# Side-chain substitutions in a minibinder against a bacterial DUF7674 family protein

Target, a bacterial DUF7674 family protein or one domain of it: MISKETMMLPILQVAEGFKPIWNEFLDEWSNEDEFPVYLALSDLARYVSTLVEKSDVEELRDIFSVVEQWHLEGDKFVKEAATVGLLEDLQNTNVVGVGVPQKIEPFLLPQTKLWWQKVSLFWSEGKVIS

Starting design, an 80-residue minibinder: MRKYPDYDKVEMIANRLLRIRENPKLRELLEELKEKYPGIEALIEQVKEAEEDDGPLPESVFEALAEYSEGIEEFFFPAF

Here is the predicted structure of the unmutated complex.
Amino acid sequence: MISKETMMLPILQVAEGFKPIWNEFLDEWSNEDEFPVYLALSDLARYVSTLVEKSDVEELRDIFSVVEQWHLEGDKFVKEAATVGLLEDLQNTNVVGVGVPQKIEPFLLPQTKLWWQKVSLFWSEGKVIS
Amino acid sequence: MRKYPDYDKVEMIANRLLRIRENPKLRELLEELKEKYPGIEALIEQVKEAEEDDGPLPESVFEALAEYSEGIEEFFFPAF
């Protein structure tokens, strides 16, 4: 089972360019008892946006394979953070570039795609994510 | 040391409330929230002011959201 404490480790294994962002984030938050995972996921969303802009298909596939495992094997917190943290930020054009959400869709695996669609319905229609 | 448990989650809820207020397609949801949580618009305004100032959320926002937290989660988190 993937937990809050372990969920980011596979991202670091596949996303070399995210390591310096993560290390800077750890330095900023090293004195806190509670690690702000939702803030870290916003940084990941911005990093993914940069991969979209430079068409790094292999790294995008690897990242979304990890995200699919969060939906499949994550505990309650990890499933929540994957859905209302990462996927919402990836659809938020204040976080990612305009046009980026559409370019992400081909990389979504089955569970991620299911939750992606629910997030989209929430923001377009107010339909509570269930 | 933070006074409120789940600080990260409370901060996420606060930011989502601001996003909901700013989205015209979610007006009906916002009206439902305003009916259930009196004072929520003043709270959203404080969140907006903190964002514009690049400042921390005021303690009053955390106090209000901690009071709401179990009920308001129904609007934001799937039941897994």

The binder's first helix lay across target Pro36, Tyr38 and Glu88 and reached the aromatic pair Phe122 and Trp123. Its C-terminal loop met target Glu80, Val84, Trp115 and Ile129. All structures and binding effects described here were computed, not measured in a laboratory.

Each trial was compared with the template, the best design up to that point. Substituted positions always belong to the binder.

Trial 1. Arg19Lys ranked far lower than the starting design. Arg19 had formed a salt bridge with target Glu88 and lain against Asn92 and Trp123, whereas the variant could not be placed reliably. Lysine keeps the charge, so arginine's reach and flat guanidinium group may have mattered.

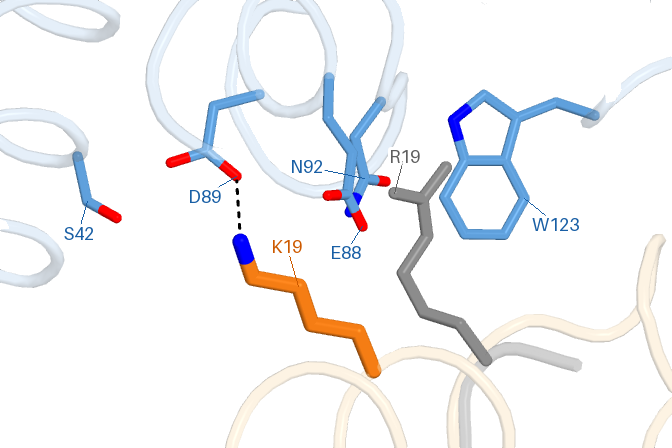
Arg19Lys near target Glu88, Asn92 and Trp123, with the old side chain gray, the new one orange and target residues blue. Each close-up shows one of several predicted models, with close polar atoms joined by dashes; only those that persist from model to model count as bonds in the text.

Trial 2. Asp8Leu/Arg19Tyr/Phe77Lys was far inferior by the score and gave no dependable complex. Asp8 had hydrogen-bonded to the backbone of target Val37 and Tyr38, Arg19 had paired with target Glu88, and Phe77 had rested on target Glu80 and Val84. Any of the three changes could have been responsible.

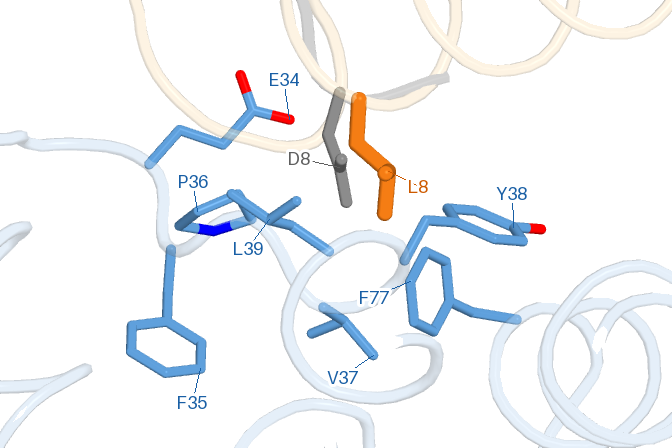
Asp8Leu near target Pro36, Val37 and Tyr38, with the variant overlaid on the template's pose.

Trial 3. Lys25Trp was predicted to be very harmful. The loop lysine had touched target Ser124, and with tryptophan the binding mode became uncertain. A rigid, bulky ring may have been hard to accommodate there.

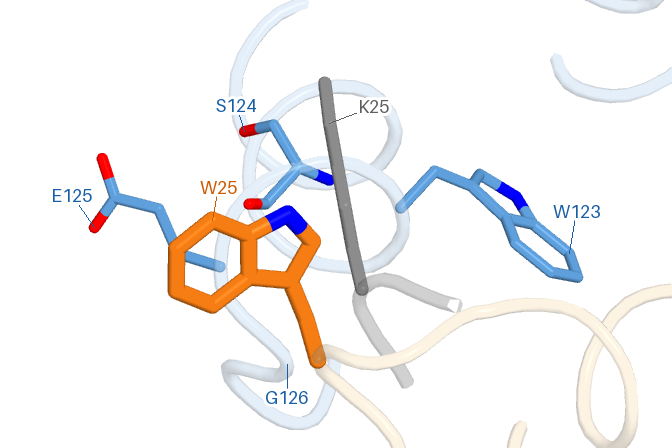
Lys25Trp beside target Trp123, Ser124 and Glu125.

Trial 4. Asp8Val ranked far higher and became the template. Valine, in the first helix, gave up the aspartate's backbone hydrogen bonds and its contacts with target Pro36 and Tyr38, settling against Leu39 instead. Elsewhere, binder Arg16 gained a hydrogen bond to the backbone of target Val84, and binder Leu26 and Leu29 reached target Glu125 and Gly126, although some contacts with Phe122 and Trp115 lapsed. The gain may have reflected this wider adjustment as much as the new hydrophobic contact.

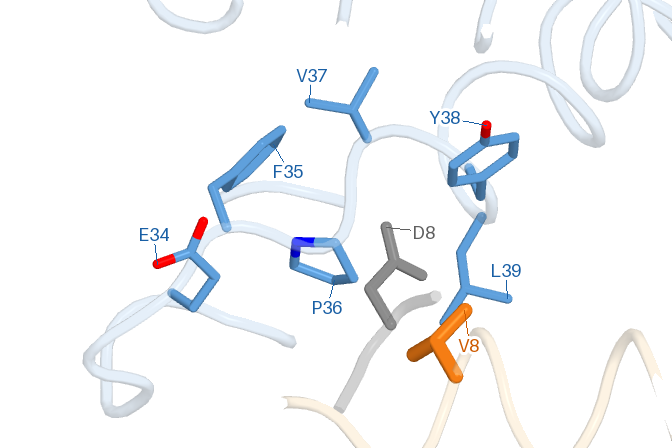
Asp8Val beside target Pro36, Tyr38 and Leu39.

Trial 5. Tyr7Met/Lys9Val/Lys25Thr ranked far below the new template, with no credible placement. Tyr7 had only grazed target Trp29, and Lys25 had touched target Ser124. Lys9 had lain on target Tyr38 and formed a salt bridge with Glu80, which valine cannot do, a plausible but unisolated cause.

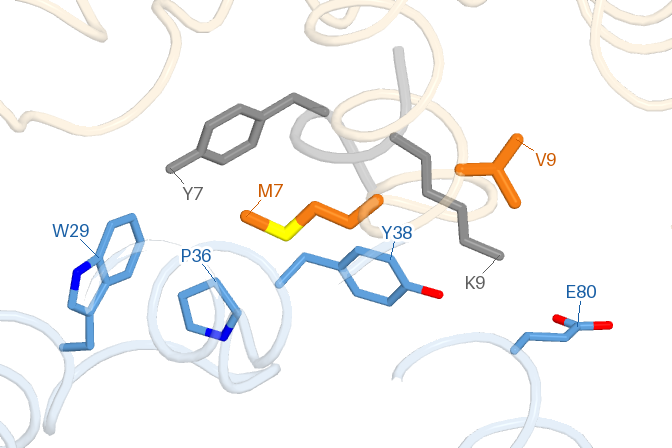
Lys9Val and Tyr7Met near target Trp29, Tyr38 and Glu80.

Trial 6. Phe76Leu was far inferior by the score. Phe76, in the fourth helix, had leaned on target Phe122, and the smaller, nonaromatic leucine yielded no trustworthy complex on this template.

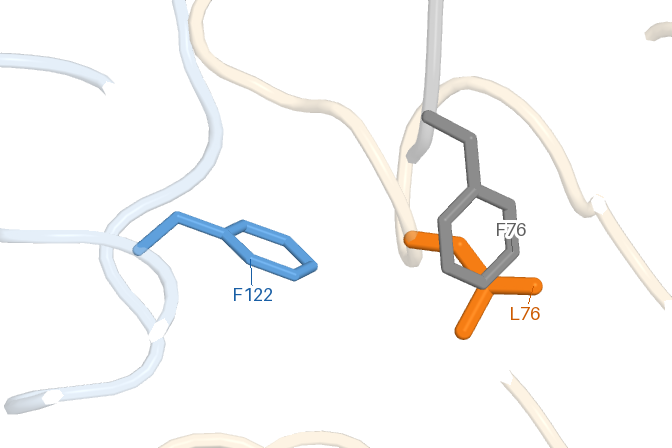
Phe76Leu near target Phe122, with the variant overlaid on the template's pose.

Trial 7. Arg16Ile was predicted to be very harmful, leaving the binder's position unresolved. From the first helix, Arg16 had formed a salt bridge with target Glu88, hydrogen-bonded to the Val84 backbone and contacted Trp123. Isoleucine can supply neither polar interaction, which probably explained the drop.

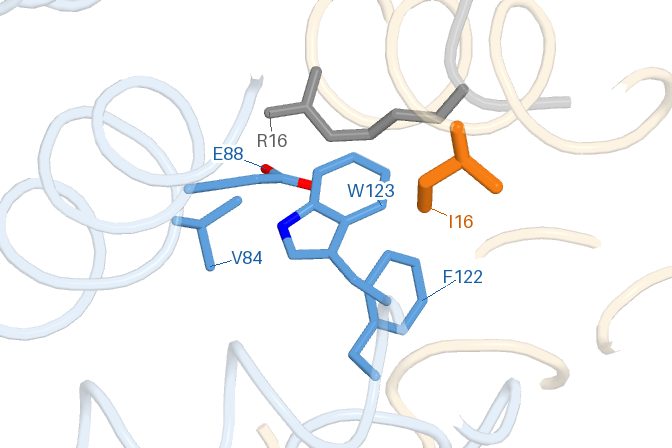
Arg16Ile among target Val84, Glu88 and Trp123.

Trial 8. Arg16Ile/Leu26Thr/Phe75Ile also ranked far lower and lacked a reliable pose. Leu26 had contacted target Trp123 and Glu125, and Phe75 had contacted target Val128. Because Arg16Ile alone had caused a large drop, the other substitutions could not be judged.

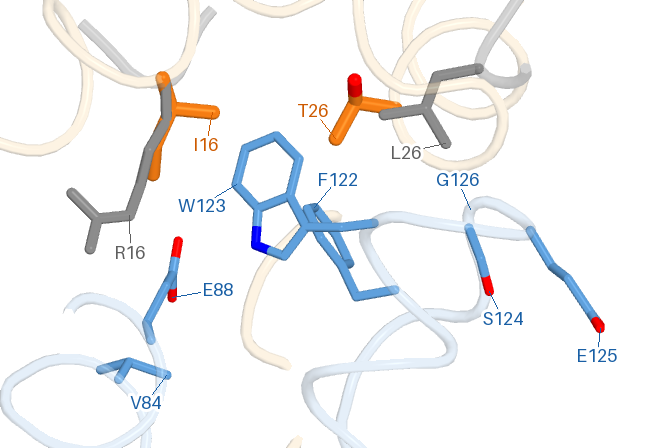
Arg16Ile and Leu26Thr near target Glu88, Trp123 and Glu125, with the variant overlaid on the template's pose.

Trial 9. Arg21Leu/Leu26Thr/Phe76Leu was far inferior by the score, again without a dependable complex. Arg21 had made no lasting target contact, while threonine put a shorter, polar side chain next to target Trp123. Phe76Leu, already costly on this template, could have accounted for the result by itself.

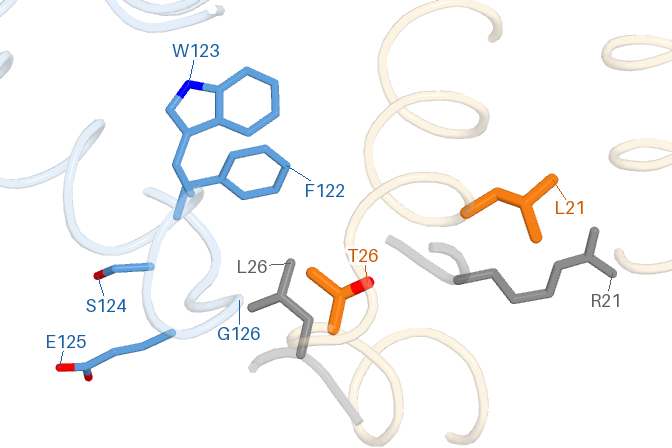
Leu26Thr and Arg21Leu, with target Phe122, Trp123 and Glu125.

Trial 10. Val8Asp/Met12His/Phe76Leu was superior by the score and became the template. Asp8 recovered its backbone hydrogen bonds and its contacts with target Pro36 and Tyr38 while retaining Leu39. His12, in the first helix, kept methionine's contact with target Tyr38 and added hydrogen bonds to Glu88 and the Val84 backbone. Leu76 stayed on target Phe122 and gained a backbone-to-backbone hydrogen bond with Ile129. Binder Arg19 also bonded to the backbone of target Gln91.

Histidine's ability to both pack and hydrogen-bond suited this mixed surface, but no variant isolated its contribution. Asp8 and Leu76 had each been disfavored earlier, so their effects appeared to depend on the rest of the sequence.

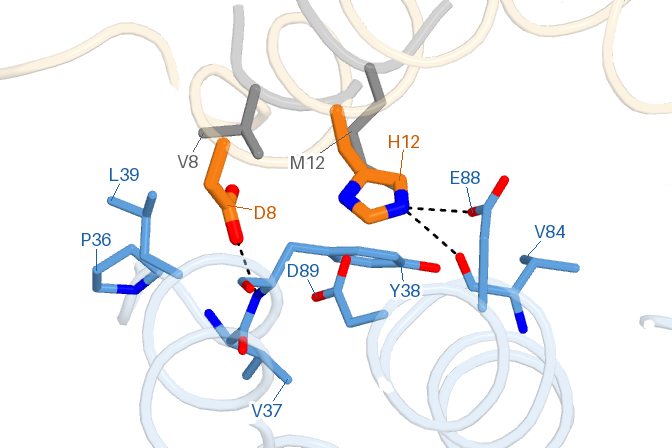
Val8Asp and Met12His near target Tyr38, Leu39, Val84 and Glu88.

Trial 11. Glu28Asn was predicted to be harmless, ranking about level with the template, and was not adopted. Neither side chain at this second-helix position made a persistent target contact.

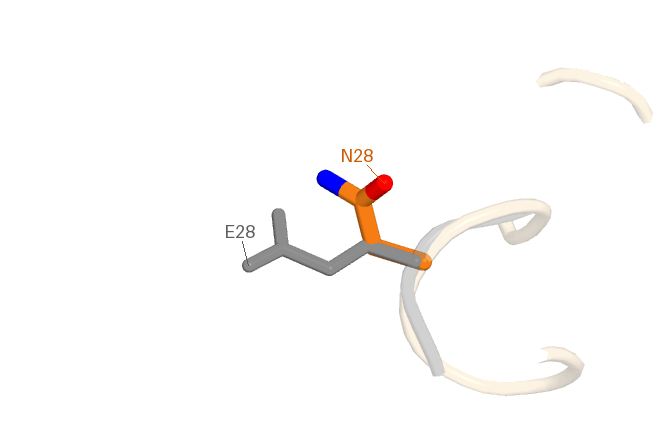
Glu28Asn, with no target residue near enough to be drawn.

Trial 12. Phe77Ile ranked far lower. In the C-terminal loop, Phe77 had spanned target Val84, Phe122 and Ile129. Isoleucine kept Val84 and Ile129 and touched Glu80, but missed Phe122. Hydrogen bonds from binder His12 to target Glu88 and from binder Arg16 to target Val84 also disappeared, suggesting that the ring helped seat the whole interface.

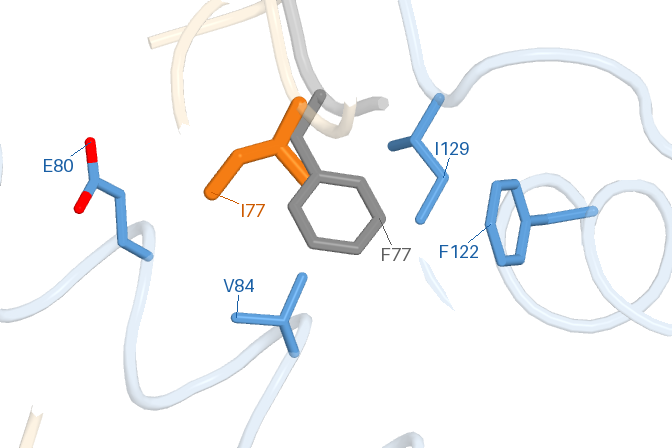
Phe77Ile among target Glu80, Val84, Phe122 and Ile129.

Trial 13. Ala79Ser was inferior by the score. Serine remained against target Trp115 and Ser130 but lost both the packing and the backbone hydrogen bond that alanine had made with Ile129. A hydroxyl group was probably ill suited to this largely nonpolar spot.

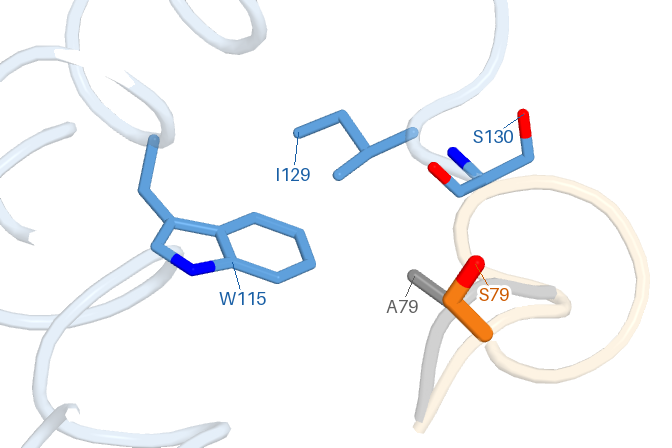
Ala79Ser beside target Trp115, Ile129 and Ser130.

Trial 14. Arg2Ala/Lys9Arg/Leu76Ile was predicted to be very harmful. Position 2 remained peripheral, and Arg9 preserved the salt bridge with target Glu80 while adding a contact with the target's Phe77. Ile76, however, lost target Phe122 and the backbone bond to Ile129, and the bond from binder His12 to target Glu88 lapsed. Isoleucine's branching close to the backbone was a plausible cause, though it was not tested alone.

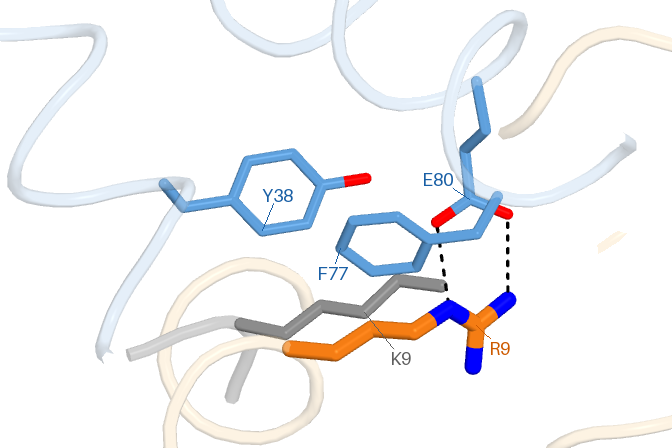
Lys9Arg near target Tyr38, Phe77 and Glu80.

Trial 15. Lys3Val/Glu11Ile/Ala79His ranked lower. Position 3 stayed clear of the target, and position 11 lost only a faint contact with target Leu39. His79 retained target Ser130 but left Trp115 and Ile129. Together with the serine result, this suggested a preference for a small nonpolar residue at 79.

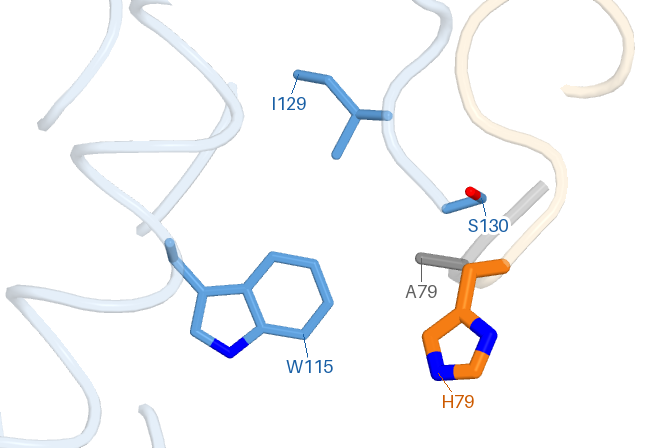
Ala79His beside target Trp115, Ile129 and Ser130.

Trial 16. Pro5Tyr/Lys9Arg/Phe80Tyr was inferior by the score. Tyr5 lost proline's contact with target Glu34, and Arg9 this time made no salt bridge with target Glu80. Tyr80 kept target Lys79 and Trp115 but exchanged Glu80 and Thr83 for Lys76.

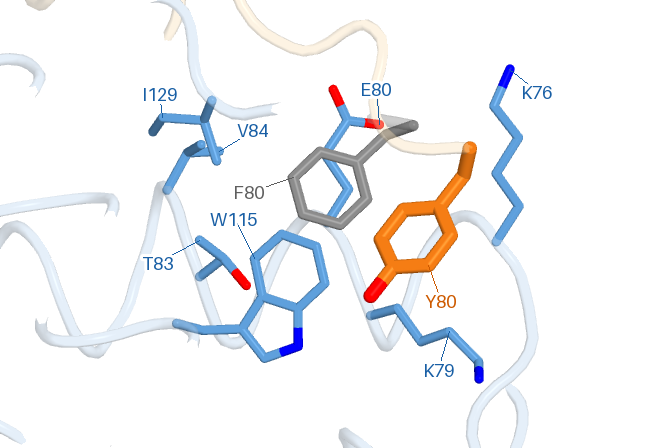
Phe80Tyr near target Lys76, Lys79, Thr83 and Trp115.

Trial 17. Phe80Tyr alone ranked far below the template. The terminal ring shifted as in the preceding trial, and in both variants binder His12 and Arg16 lost their hydrogen bonds to target Glu88 and Val84, respectively. The added hydroxyl may have displaced the ring and disturbed the interface. The contacts did not explain why the triple substitution had cost less.

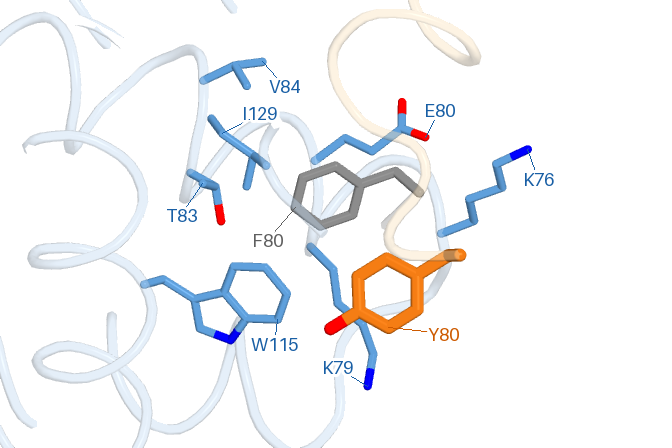
Phe80Tyr among target Lys79, Glu80, Thr83 and Trp115.

Trial 18. Phe77Leu was predicted to be harmful. Leucine only brushed target Glu80, Val84 and Ile129 and did not reach Phe122. Binder Arg19 gained a salt bridge with target Glu88, but binder His12 lost its bond to that residue. As with isoleucine, hydrophobicity alone seemed unable to replace the ring.

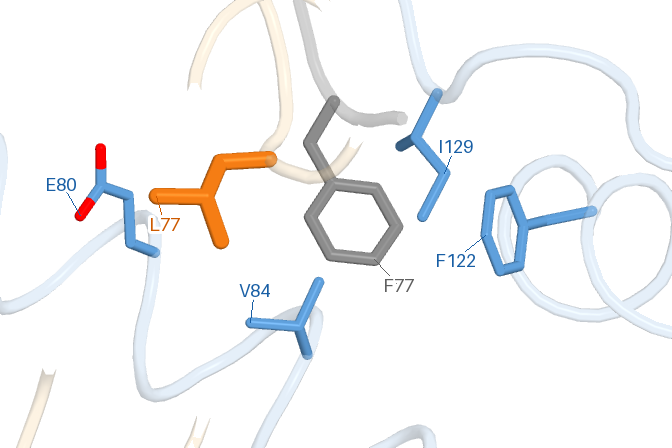
Phe77Leu among target Val84, Phe122 and Ile129.

Trial 19. Arg2His/Leu76Trp/Phe77Val ranked far lower. His2 contacted target Trp29 and Glu32, and Trp76 preserved leucine's interactions with target Phe122 and Ile129. Val77 touched only target Glu80, and the loop lost contacts with target Val128 and Trp115. Removal of the Phe77 ring was the likeliest cause, given the single substitutions there.

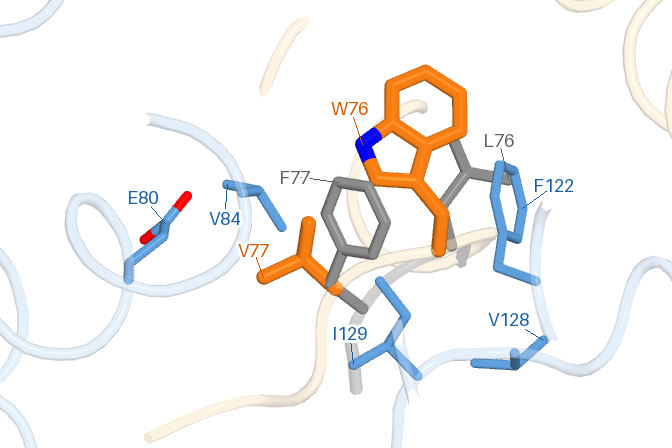
Phe77Val and Leu76Trp near target Glu80, Phe122, Val128 and Ile129.

The best design overall came from trial 10. It differed from the start only by Met12His/Phe76Leu, ranked far higher, and had a confidently predicted interface.

Final design: MRKYPDYDKVEHIANRLLRIRENPKLRELLEELKEKYPGIEALIEQVKEAEEDDGPLPESVFEALAEYSEGIEEFLFPAF

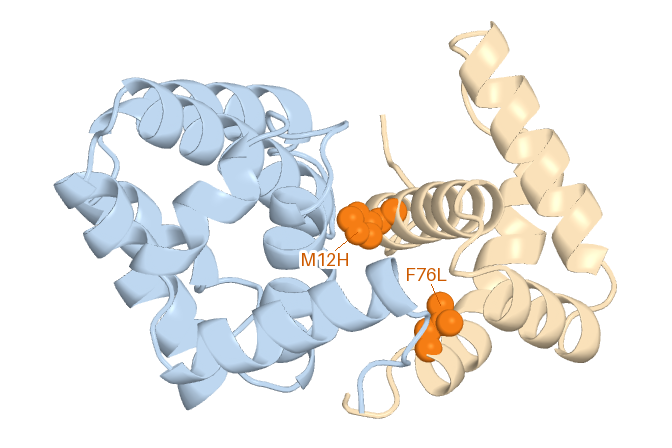
The final complex, with the target pale blue, the binder pale orange and the side chains that differ from the start as orange spheres.

For this target, the predictions favored a first helix combining polar bonds with packing. Arginine was preferred at 16, facing target Glu88 and the Val84 backbone, and at 19, beside target Asn92 and Trp123. The best design also used His12 against target Tyr38 and Glu88, Lys9 against target Glu80, and Asp8 against the backbone of target Val37 and Tyr38. Binder Ile20, Leu26 and Leu29 covered the target's Phe122 and Trp123 patch.

At the binder's C-terminus, the predictions favored phenylalanine at 77 to span target Val84, Phe122 and Ile129, a small alanine at 79, and phenylalanine at 80 against target Thr83 and Trp115. They argued against lysine at 19, isoleucine at 16, tryptophan at 25, aliphatic replacements at 77, polar residues at 79 and tyrosine at 80. Asp8 and Leu76 were favored only when introduced together with His12, so the three are best treated as a set.